The target was a YdhG-like domain-containing protein from Maritimibacter.

Target sequence: MTLDGSCAPPHDPAMTDPFAPYIAQQPDEFRAALDDLAKRIEARLPADVERVISYAMPGWRVKAPKGTKMAAGMAGFAKHIGLYPHCGTVVPKIADRLRAEGIAHSKSGITFRPDTPPPDWVLDEIIRRRLDEIG

Starting nanobody (each chain numbered sequentially): QVQLVESGGGLVQPGGSLRLSCAASGFFSEEDIFTWVRQAPGKGPEWIAVIYGNYPEHRTDSTKGRFTISRDNAKNTLYLQMTSLKPEDTALYYCAKAEFDYDGMTIKYRGPGTQVTVSS

A model of the two together, with the target as the first chain:
């Protein structure tokens, strides 16, 4: 069973920042780190990207050949922050370098502490490769 | 090996309340995406709510405000608190873990479900 685009219609008509309630629930240390991460992600996305909450986390929806797709997501947890390309295919392609640089990751994303954000090349590779998959 | 086991279903009168529980074994991480799904006879599956970390997202308008997803990480348990139950809420309810697949979210693990029947 697949959770596709039919499960995540936008409910925010762009009157407010949909990330604001999510970030407000985070510890003080995490709030600044999530805000900074969001800016770094958005710097690599098309100007018409849409902020949404999808799959219970902040995410970025971009135009695709048919409809829209999620290009990225981020989440806060008890001790770390996650960055996700919204697929299981991007991170494995850069896993050797992530491992060589000691960057914690899984098939679906990377994690880091708020005071140790990922280097720029990680965002470059994750977002570029995901946008390439989207078309 | 991953197992999800639901409990707490049963027969309840309209307007009543139930709390469904989902015990997870083999894994339970705040980084796992969990969801409650219901399926009534002759209908497709309906995603009720999703939780990631401790942040819930309600997905089904007809249950918004009446059903609440939550989790207890110390007990490796998900909950669905159901209130103001209506006959149209009659369905098999199951919990599931979703994962990113090639190009989206898919349910990879689910329980056998617990039956909720709302009837006078």
């Amino acid at each position: 069973m697949t959770l596709d685009g039919s499960c995540a219609p936008p409910h925010d008509p762009a009157m407010t920042d949909p990330f604001a309630p999510y970030i407000a629930q985070q510890p003080d240390e995490f709030r600044a780190a999530l805000d900074d991460l969001a800016k770094r992600i958005e710097a690599r996305l098309p100007a018409d990207v849409e902020r949404v909450i999808s799959y219970a986390m902040p995410g970025w929806r971009v135009k695709a050949p048919k409809g829209t797709k999620m290009a990225a997501g981020m989440a806060g947890f008890a001790k770390h922050i996650g960055l996700y390309p919204h697929c299981g295919t991007v991170v494995p392609k850069i896993a050797d370098r992530l491992r060589a640089e000691g960057i914690a990751h899984s098939k679906s994303g990377i994690t880091f502490r708020p005071d140790t954000p990922p280097p720029d090349w990680v965002l470059d590779e994750i977002i570029r490769r995901r946008l390439d998959e989207i078309g | 090996q991953v197992q999800l086991v639901e409990s707490g279903g049963g027969l309840v009168q309209p307007g009543g309340s139930l709390r469904l529980s989902c015990a997870a074994s083999g894994f339970f991480s705040e980084e796992d995406i969990f969801t409650w799904v219901r399926q009534a006879p002759g209908k497709g599956p309906e995603w009720i709510a999703v939780i990631y970390g401790n942040y819930p997202e309600h997905r089904t308008d007809s249950t918004k405000g009446r059903f609440t997803i939550s989790r207890d990480n110390a007990k490796n348990t998900l909950y669905l608190q159901m209130t103001s139950l209506k006959p149209e809420d009659t369905a098999l309810y199951y919990c599931a873990k979703a994962e990113f697949d090639y190009d989206g979210m898919t349910i990879k693990y689910r329980g056998p479900g617990t039956q909720v029947t709302v009837s006078s």

All structures and binding outcomes described here were predicted from modelled complexes, not measured.

## Step 1: Phe100Tyr

Binder Phe100, in CDR3, lay against target Met57, Tyr84, His86, Cys87 and Ser108. With Phe100Tyr, the nanobody was predicted to bind worse than the starting design, which remained the baseline. Tyrosine touched target Tyr55, Met57 and His86, and binder Asp103 lost its salt bridge to target Arg130. The added hydroxyl may have fitted poorly in this largely hydrophobic patch.

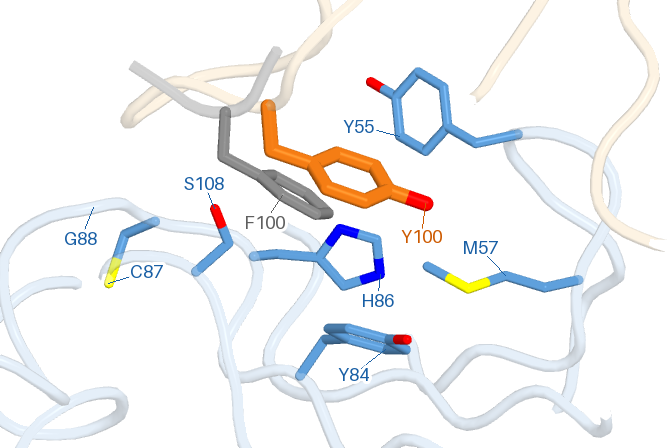
Phe100Tyr, with the old side chain in gray, the new one in orange and target residues, including Met57, Tyr84 and His86, in blue. Only one of the repeated predictions is pictured each time, with dashes for its possible hydrogen bonds; only those that persist from model to model count as bonds in the text.

## Step 2: Phe100Ile

Phe100Ile replaced the same ring with a branched aliphatic side chain. The edit was predicted to be neutral and was not kept. Isoleucine reached the same target residues as tyrosine had, suggesting that nonpolar character mattered more here than an aromatic ring.

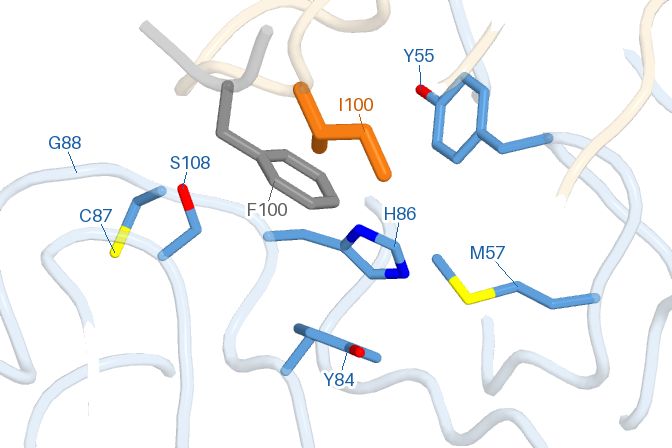
Phe100Ile beside target Tyr55, Met57 and His86.

## Step 3: Glu57Asp

Glu57Asp shortened a CDR2 residue that touched target Ser54 and Ala56 and hydrogen-bonded to the backbone of target Tyr55 and Ala56. The modelled interaction got weaker. Aspartate preserved the hydrogen bonds but no longer met Ser54, so glutamate's longer reach probably gave the better fit.

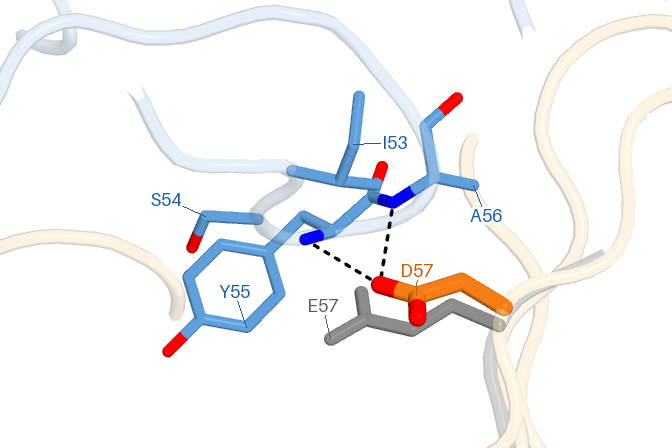
Glu57Asp beside target Ser54, Tyr55 and Ala56.

## Step 4: Val50Gln/Ile51Leu/Tyr52Asp

These edits fell in CDR2, where Val50 touched target Tyr55 and Ala56, and Ile51 grazed Ala56. Binder Tyr52 lay against target Ala56, Met57, Ala75, Phe77 and Tyr84, hydrogen-bonding to the last. The variant was predicted to bind far worse and could not be placed reliably on the target. Polar side chains facing a hydrophobic surface were a plausible cause, though no edit was isolated.

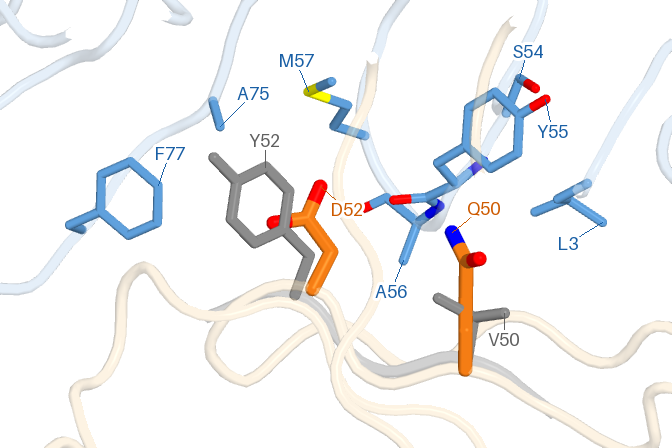
Tyr52Asp and Val50Gln, with the variant superimposed on the earlier pose, near target Tyr55, Ala56, Met57 and Phe77.

## Step 5: Asp101Ser

Asp101Ser altered a CDR3 residue whose backbone hydrogen-bonded to that of target Gly88. Predicted binding was essentially unchanged, and the baseline stood. Serine only brushed target His86 and Cys87. Binder Tyr102 gained hydrogen bonds to target Arg130 and Glu133, perhaps offsetting the loss of the Gly88 bond and of binder Asp103's salt bridge to Arg130.

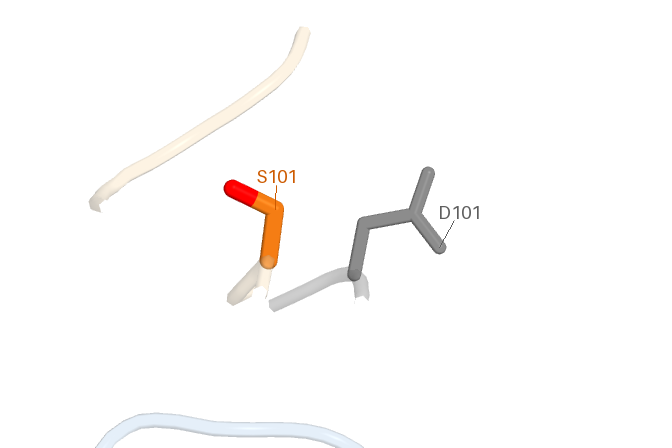
Asp101Ser, with no target residue near enough to be drawn.

## Step 6: Tyr52Phe

Tyr52Phe removed the hydroxyl from the CDR2 ring that hydrogen-bonded to target Tyr84 and lay against Ala56, Met57, Ala75 and Phe77. The edit was predicted to improve binding greatly, and the variant became the baseline. Phenylalanine retained all of that packing without the hydrogen bond, and binder Phe100 gained contact with target Tyr55. In such nonpolar surroundings, stripping water from the hydroxyl may have cost more than its hydrogen bond repaid.

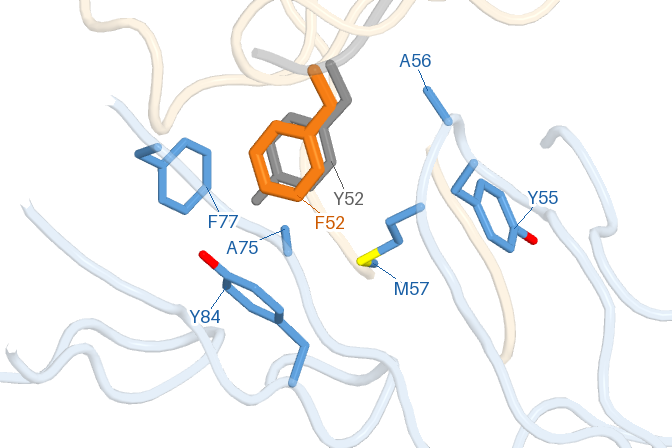
Tyr52Phe among target Met57, Ala75, Phe77 and Tyr84.

## Step 7: Glu57Tyr

Glu57Tyr put an aromatic ring in place of the carboxylate that held the backbone of target Tyr55 and Ala56. The variant scored far below the new baseline. Tyrosine touched target Ile53 and Ala56 but made neither backbone hydrogen bond, and binder Glu31 lost its hydrogen bond to target His80. Packing apparently could not substitute for a well-placed acceptor.

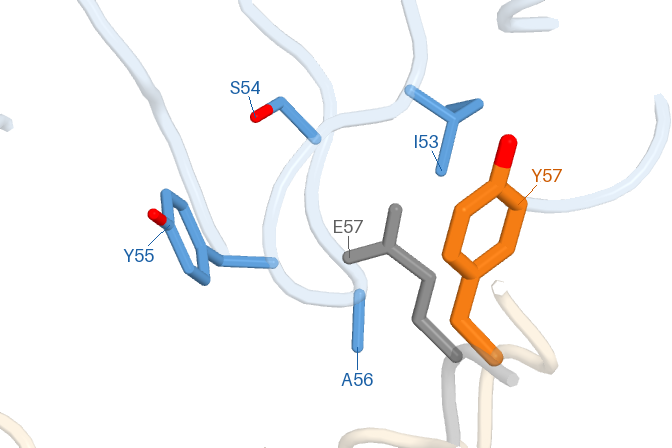
Glu57Tyr beside target Ile53, Tyr55 and Ala56.

## Step 8: Phe100Leu

Phe100Leu replaced the CDR3 ring that now touched target Tyr55, Met57, Tyr84, His86, Cys87 and Ser108. It was predicted to be neutral and was not carried forward. Leucine kept contact with Tyr55, Met57 and Tyr84, and its backbone hydrogen-bonded to Ser108. As with isoleucine, a smaller hydrophobic side chain seemed sufficient.

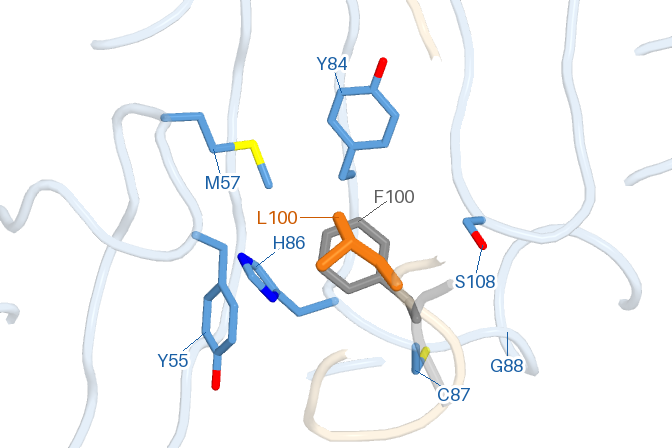
Phe100Leu beside target Tyr55, Met57, Tyr84 and Ser108.

## Step 9: Phe100Tyr

Phe100Tyr again added a hydroxyl to that ring, now with binder Phe52 present. The edit was predicted to impair binding. Tyrosine touched target Met57, His86 and Cys87 but lost Tyr55, Tyr84 and Ser108. The same result in both backgrounds strengthened the inference that the hydroxyl was poorly accommodated.

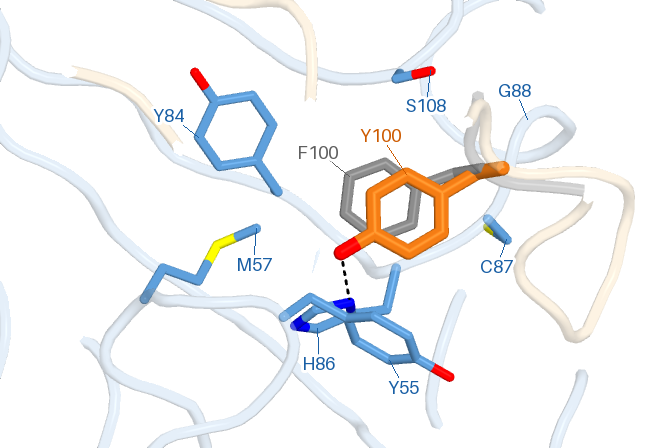
Phe100Tyr beside target Met57, His86 and Cys87.

## Step 10: Glu30Trp/Phe100Leu/Thr106Asn

Here Phe100Leu came with Glu30Trp in CDR1 and Thr106Asn in CDR3. Glu30 had rested on target Phe77 and Ala78, hydrogen-bonding to the Ala78 backbone, whereas Thr106 had no lasting contact. The modelled interaction got much weaker. Trp30 only grazed Phe77, Asn106 made no stable contact, and Leu100 sat much as in step 8. Since Phe100Leu alone was neutral, losing the Glu30 contacts was the likeliest cause, although Thr106Asn could not be excluded.

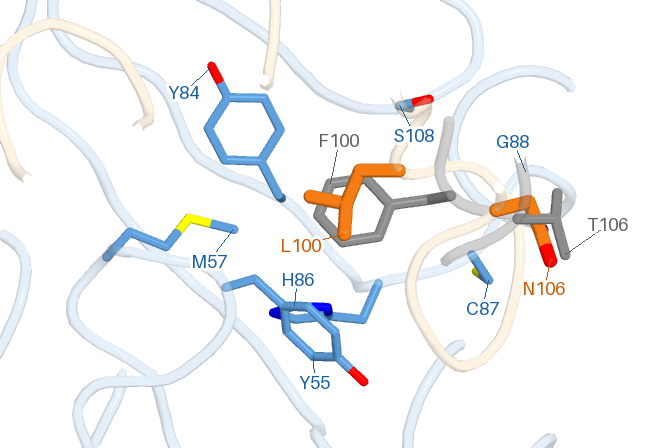
Phe100Leu and Thr106Asn, with target Tyr55, Met57, Tyr84 and His86.

## Step 11: Ile33Met/Phe100Trp/Met105Leu

Before these edits, Ile33 in CDR1 made no consistent contact. In CDR3, Phe100 occupied the patch around target His86, and Met105 touched target Tyr55. The combination was predicted to be beneficial and became the baseline. All three new side chains met target Tyr55, and Trp100 also touched His86, Cys87 and Ser108. Fuller hydrophobic enclosure of that tyrosine may explain the gain, which could not be assigned to one edit.

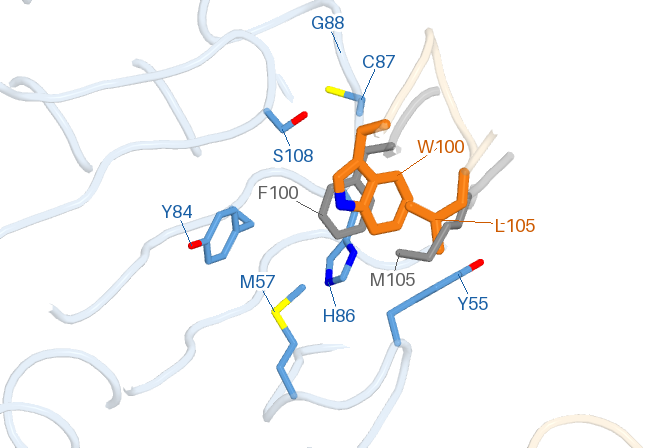
Phe100Trp and Met105Leu, with target Tyr55, His86, Cys87 and Ser108.

## Step 12: Phe52Trp/Gly53Leu/Tyr55Thr

In CDR2, Phe52 had lain against target Met57, Ala75, Phe77 and Tyr84, Gly53 had skimmed Phe77, and binder Tyr55 had touched target Tyr22, Ile53 and Ala56. Replacing all three was predicted to be strongly deleterious. The nanobody shifted, with Trp52 meeting target Tyr55, Met57, Tyr84 and His86, Leu53 taking over much of Phe52's former surface, and Thr55 touching target Tyr55. Despite new contacts elsewhere, binder Glu30 lost its hold on target Phe77 and Ala78. Added bulk at positions 52 and 53 probably forced the move.

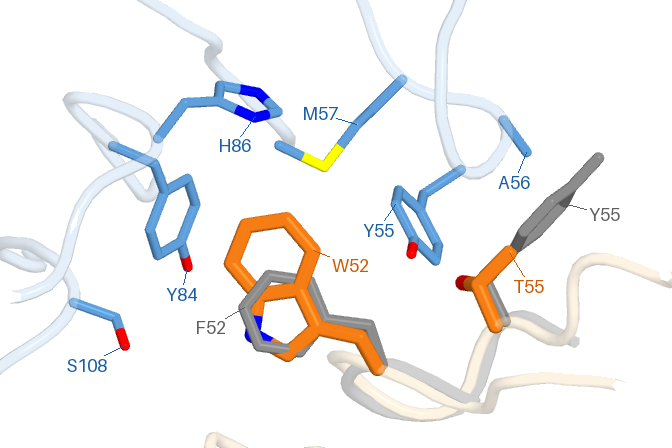
Phe52Trp and Tyr55Thr, with the old binder superimposed on the new pose, near target Tyr55, Met57, Tyr84 and His86.

## Step 13: Tyr55Ile/Arg59Lys/Trp100Val

This step changed binder Tyr55, which touched target Tyr22, Ile53 and Ala56; Arg59 in CDR2, which brushed target Ser54 and Tyr55; and Trp100 at the His86 patch. The variant scored far below the baseline. Ile55 kept only Tyr22, Lys59 had no lasting contact, and Val100 reached only target Tyr55 and His86. Binder Asp103 also lost its salt bridge to target Arg130. The smaller side chains likely left too little packing, though their separate effects were unresolved.

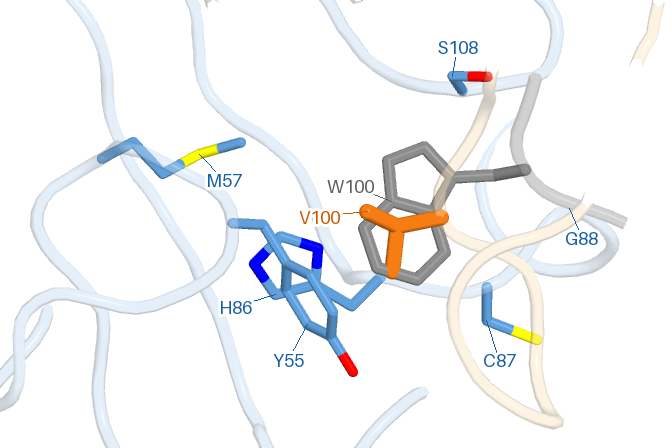
Trp100Val beside target Tyr55, His86, Cys87 and Ser108.

## Step 14: Leu105Phe

Leu105Phe enlarged a CDR3 side chain resting on target Tyr55. The variant was predicted to bind worse. Phenylalanine kept that contact, while binder Phe52 gained target Ala56 and binder Trp100 gained target Met57, so the contacts did not explain the result.

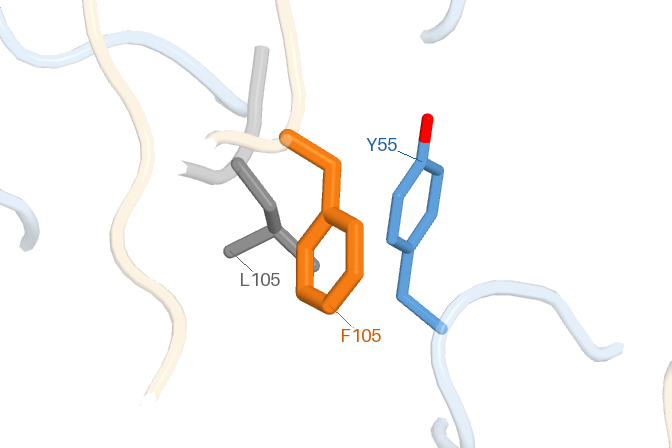
Leu105Phe beside target Tyr55.

## Step 15: Glu57Thr/Arg59Trp/Trp100Ile

Binder Glu57 had lain along target Ser54 to Ala56 with its backbone-directed hydrogen bonds, Arg59 had grazed the same stretch, and Trp100 had covered the His86 patch. Together the edits were predicted to impair binding severely. Thr57 touched only target Ala56, Trp59 met target Tyr55, and Ile100 kept target Tyr55 and His86. Loss of the Glu57 hydrogen bonds probably contributed, as in step 7, but was not isolated.

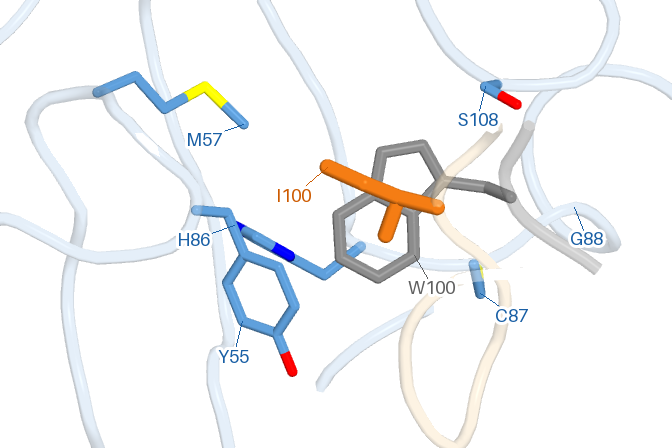
Trp100Ile beside target Tyr55, Met57 and His86.

## Final design and interface preferences

The best design, from step 11, carried Ile33Met/Tyr52Phe/Phe100Trp/Met105Leu. Its interface was modelled with confidence, and it was predicted to bind far better than the starting nanobody.

Final sequence: QVQLVESGGGLVQPGGSLRLSCAASGFFSEEDMFTWVRQAPGKGPEWIAVIFGNYPEHRTDSTKGRFTISRDNAKNTLYLQMTSLKPEDTALYYCAKAEWDYDGLTIKYRGPGTQVTVSS

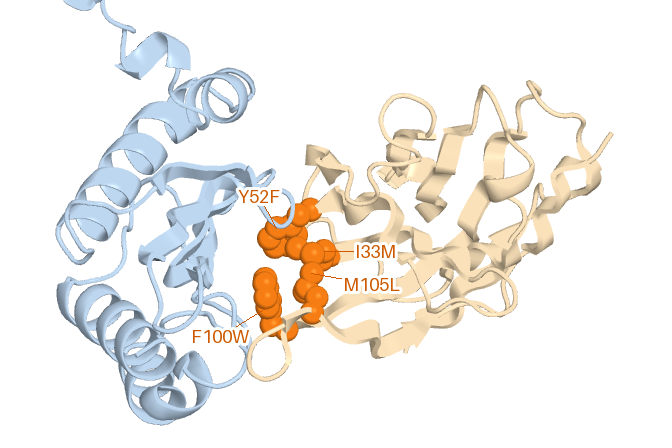
The final complex, with the target in pale blue, the binder in pale orange and side chains that differ from the start as orange spheres.

The predictions favored a hydrophobic center with polar anchors around it. The clearest preference was for phenylalanine at binder position 52, against target Met57, Ala75, Phe77 and Tyr84. Position 100 accepted phenylalanine, leucine or isoleucine about equally, while Trp100, Met33 and Leu105 were favored as a group around target Tyr55.

At position 57, glutamate was preferred, apparently for its reach and its hydrogen bonds to the target backbone. Combined edits suggested, less directly, keeping binder Glu30 against target Phe77 and Ala78, and binder Tyr55 against target Tyr22. Further modelled anchors linked binder Glu31 to target His80, Asp101 to target Lys107, and Asp103 to target Lys69 and Arg130. The predictions disfavored tyrosine at binder position 52 or 100, phenylalanine at 105, every tested replacement of Glu57, and combinations that made the region around position 52 more polar or bulkier.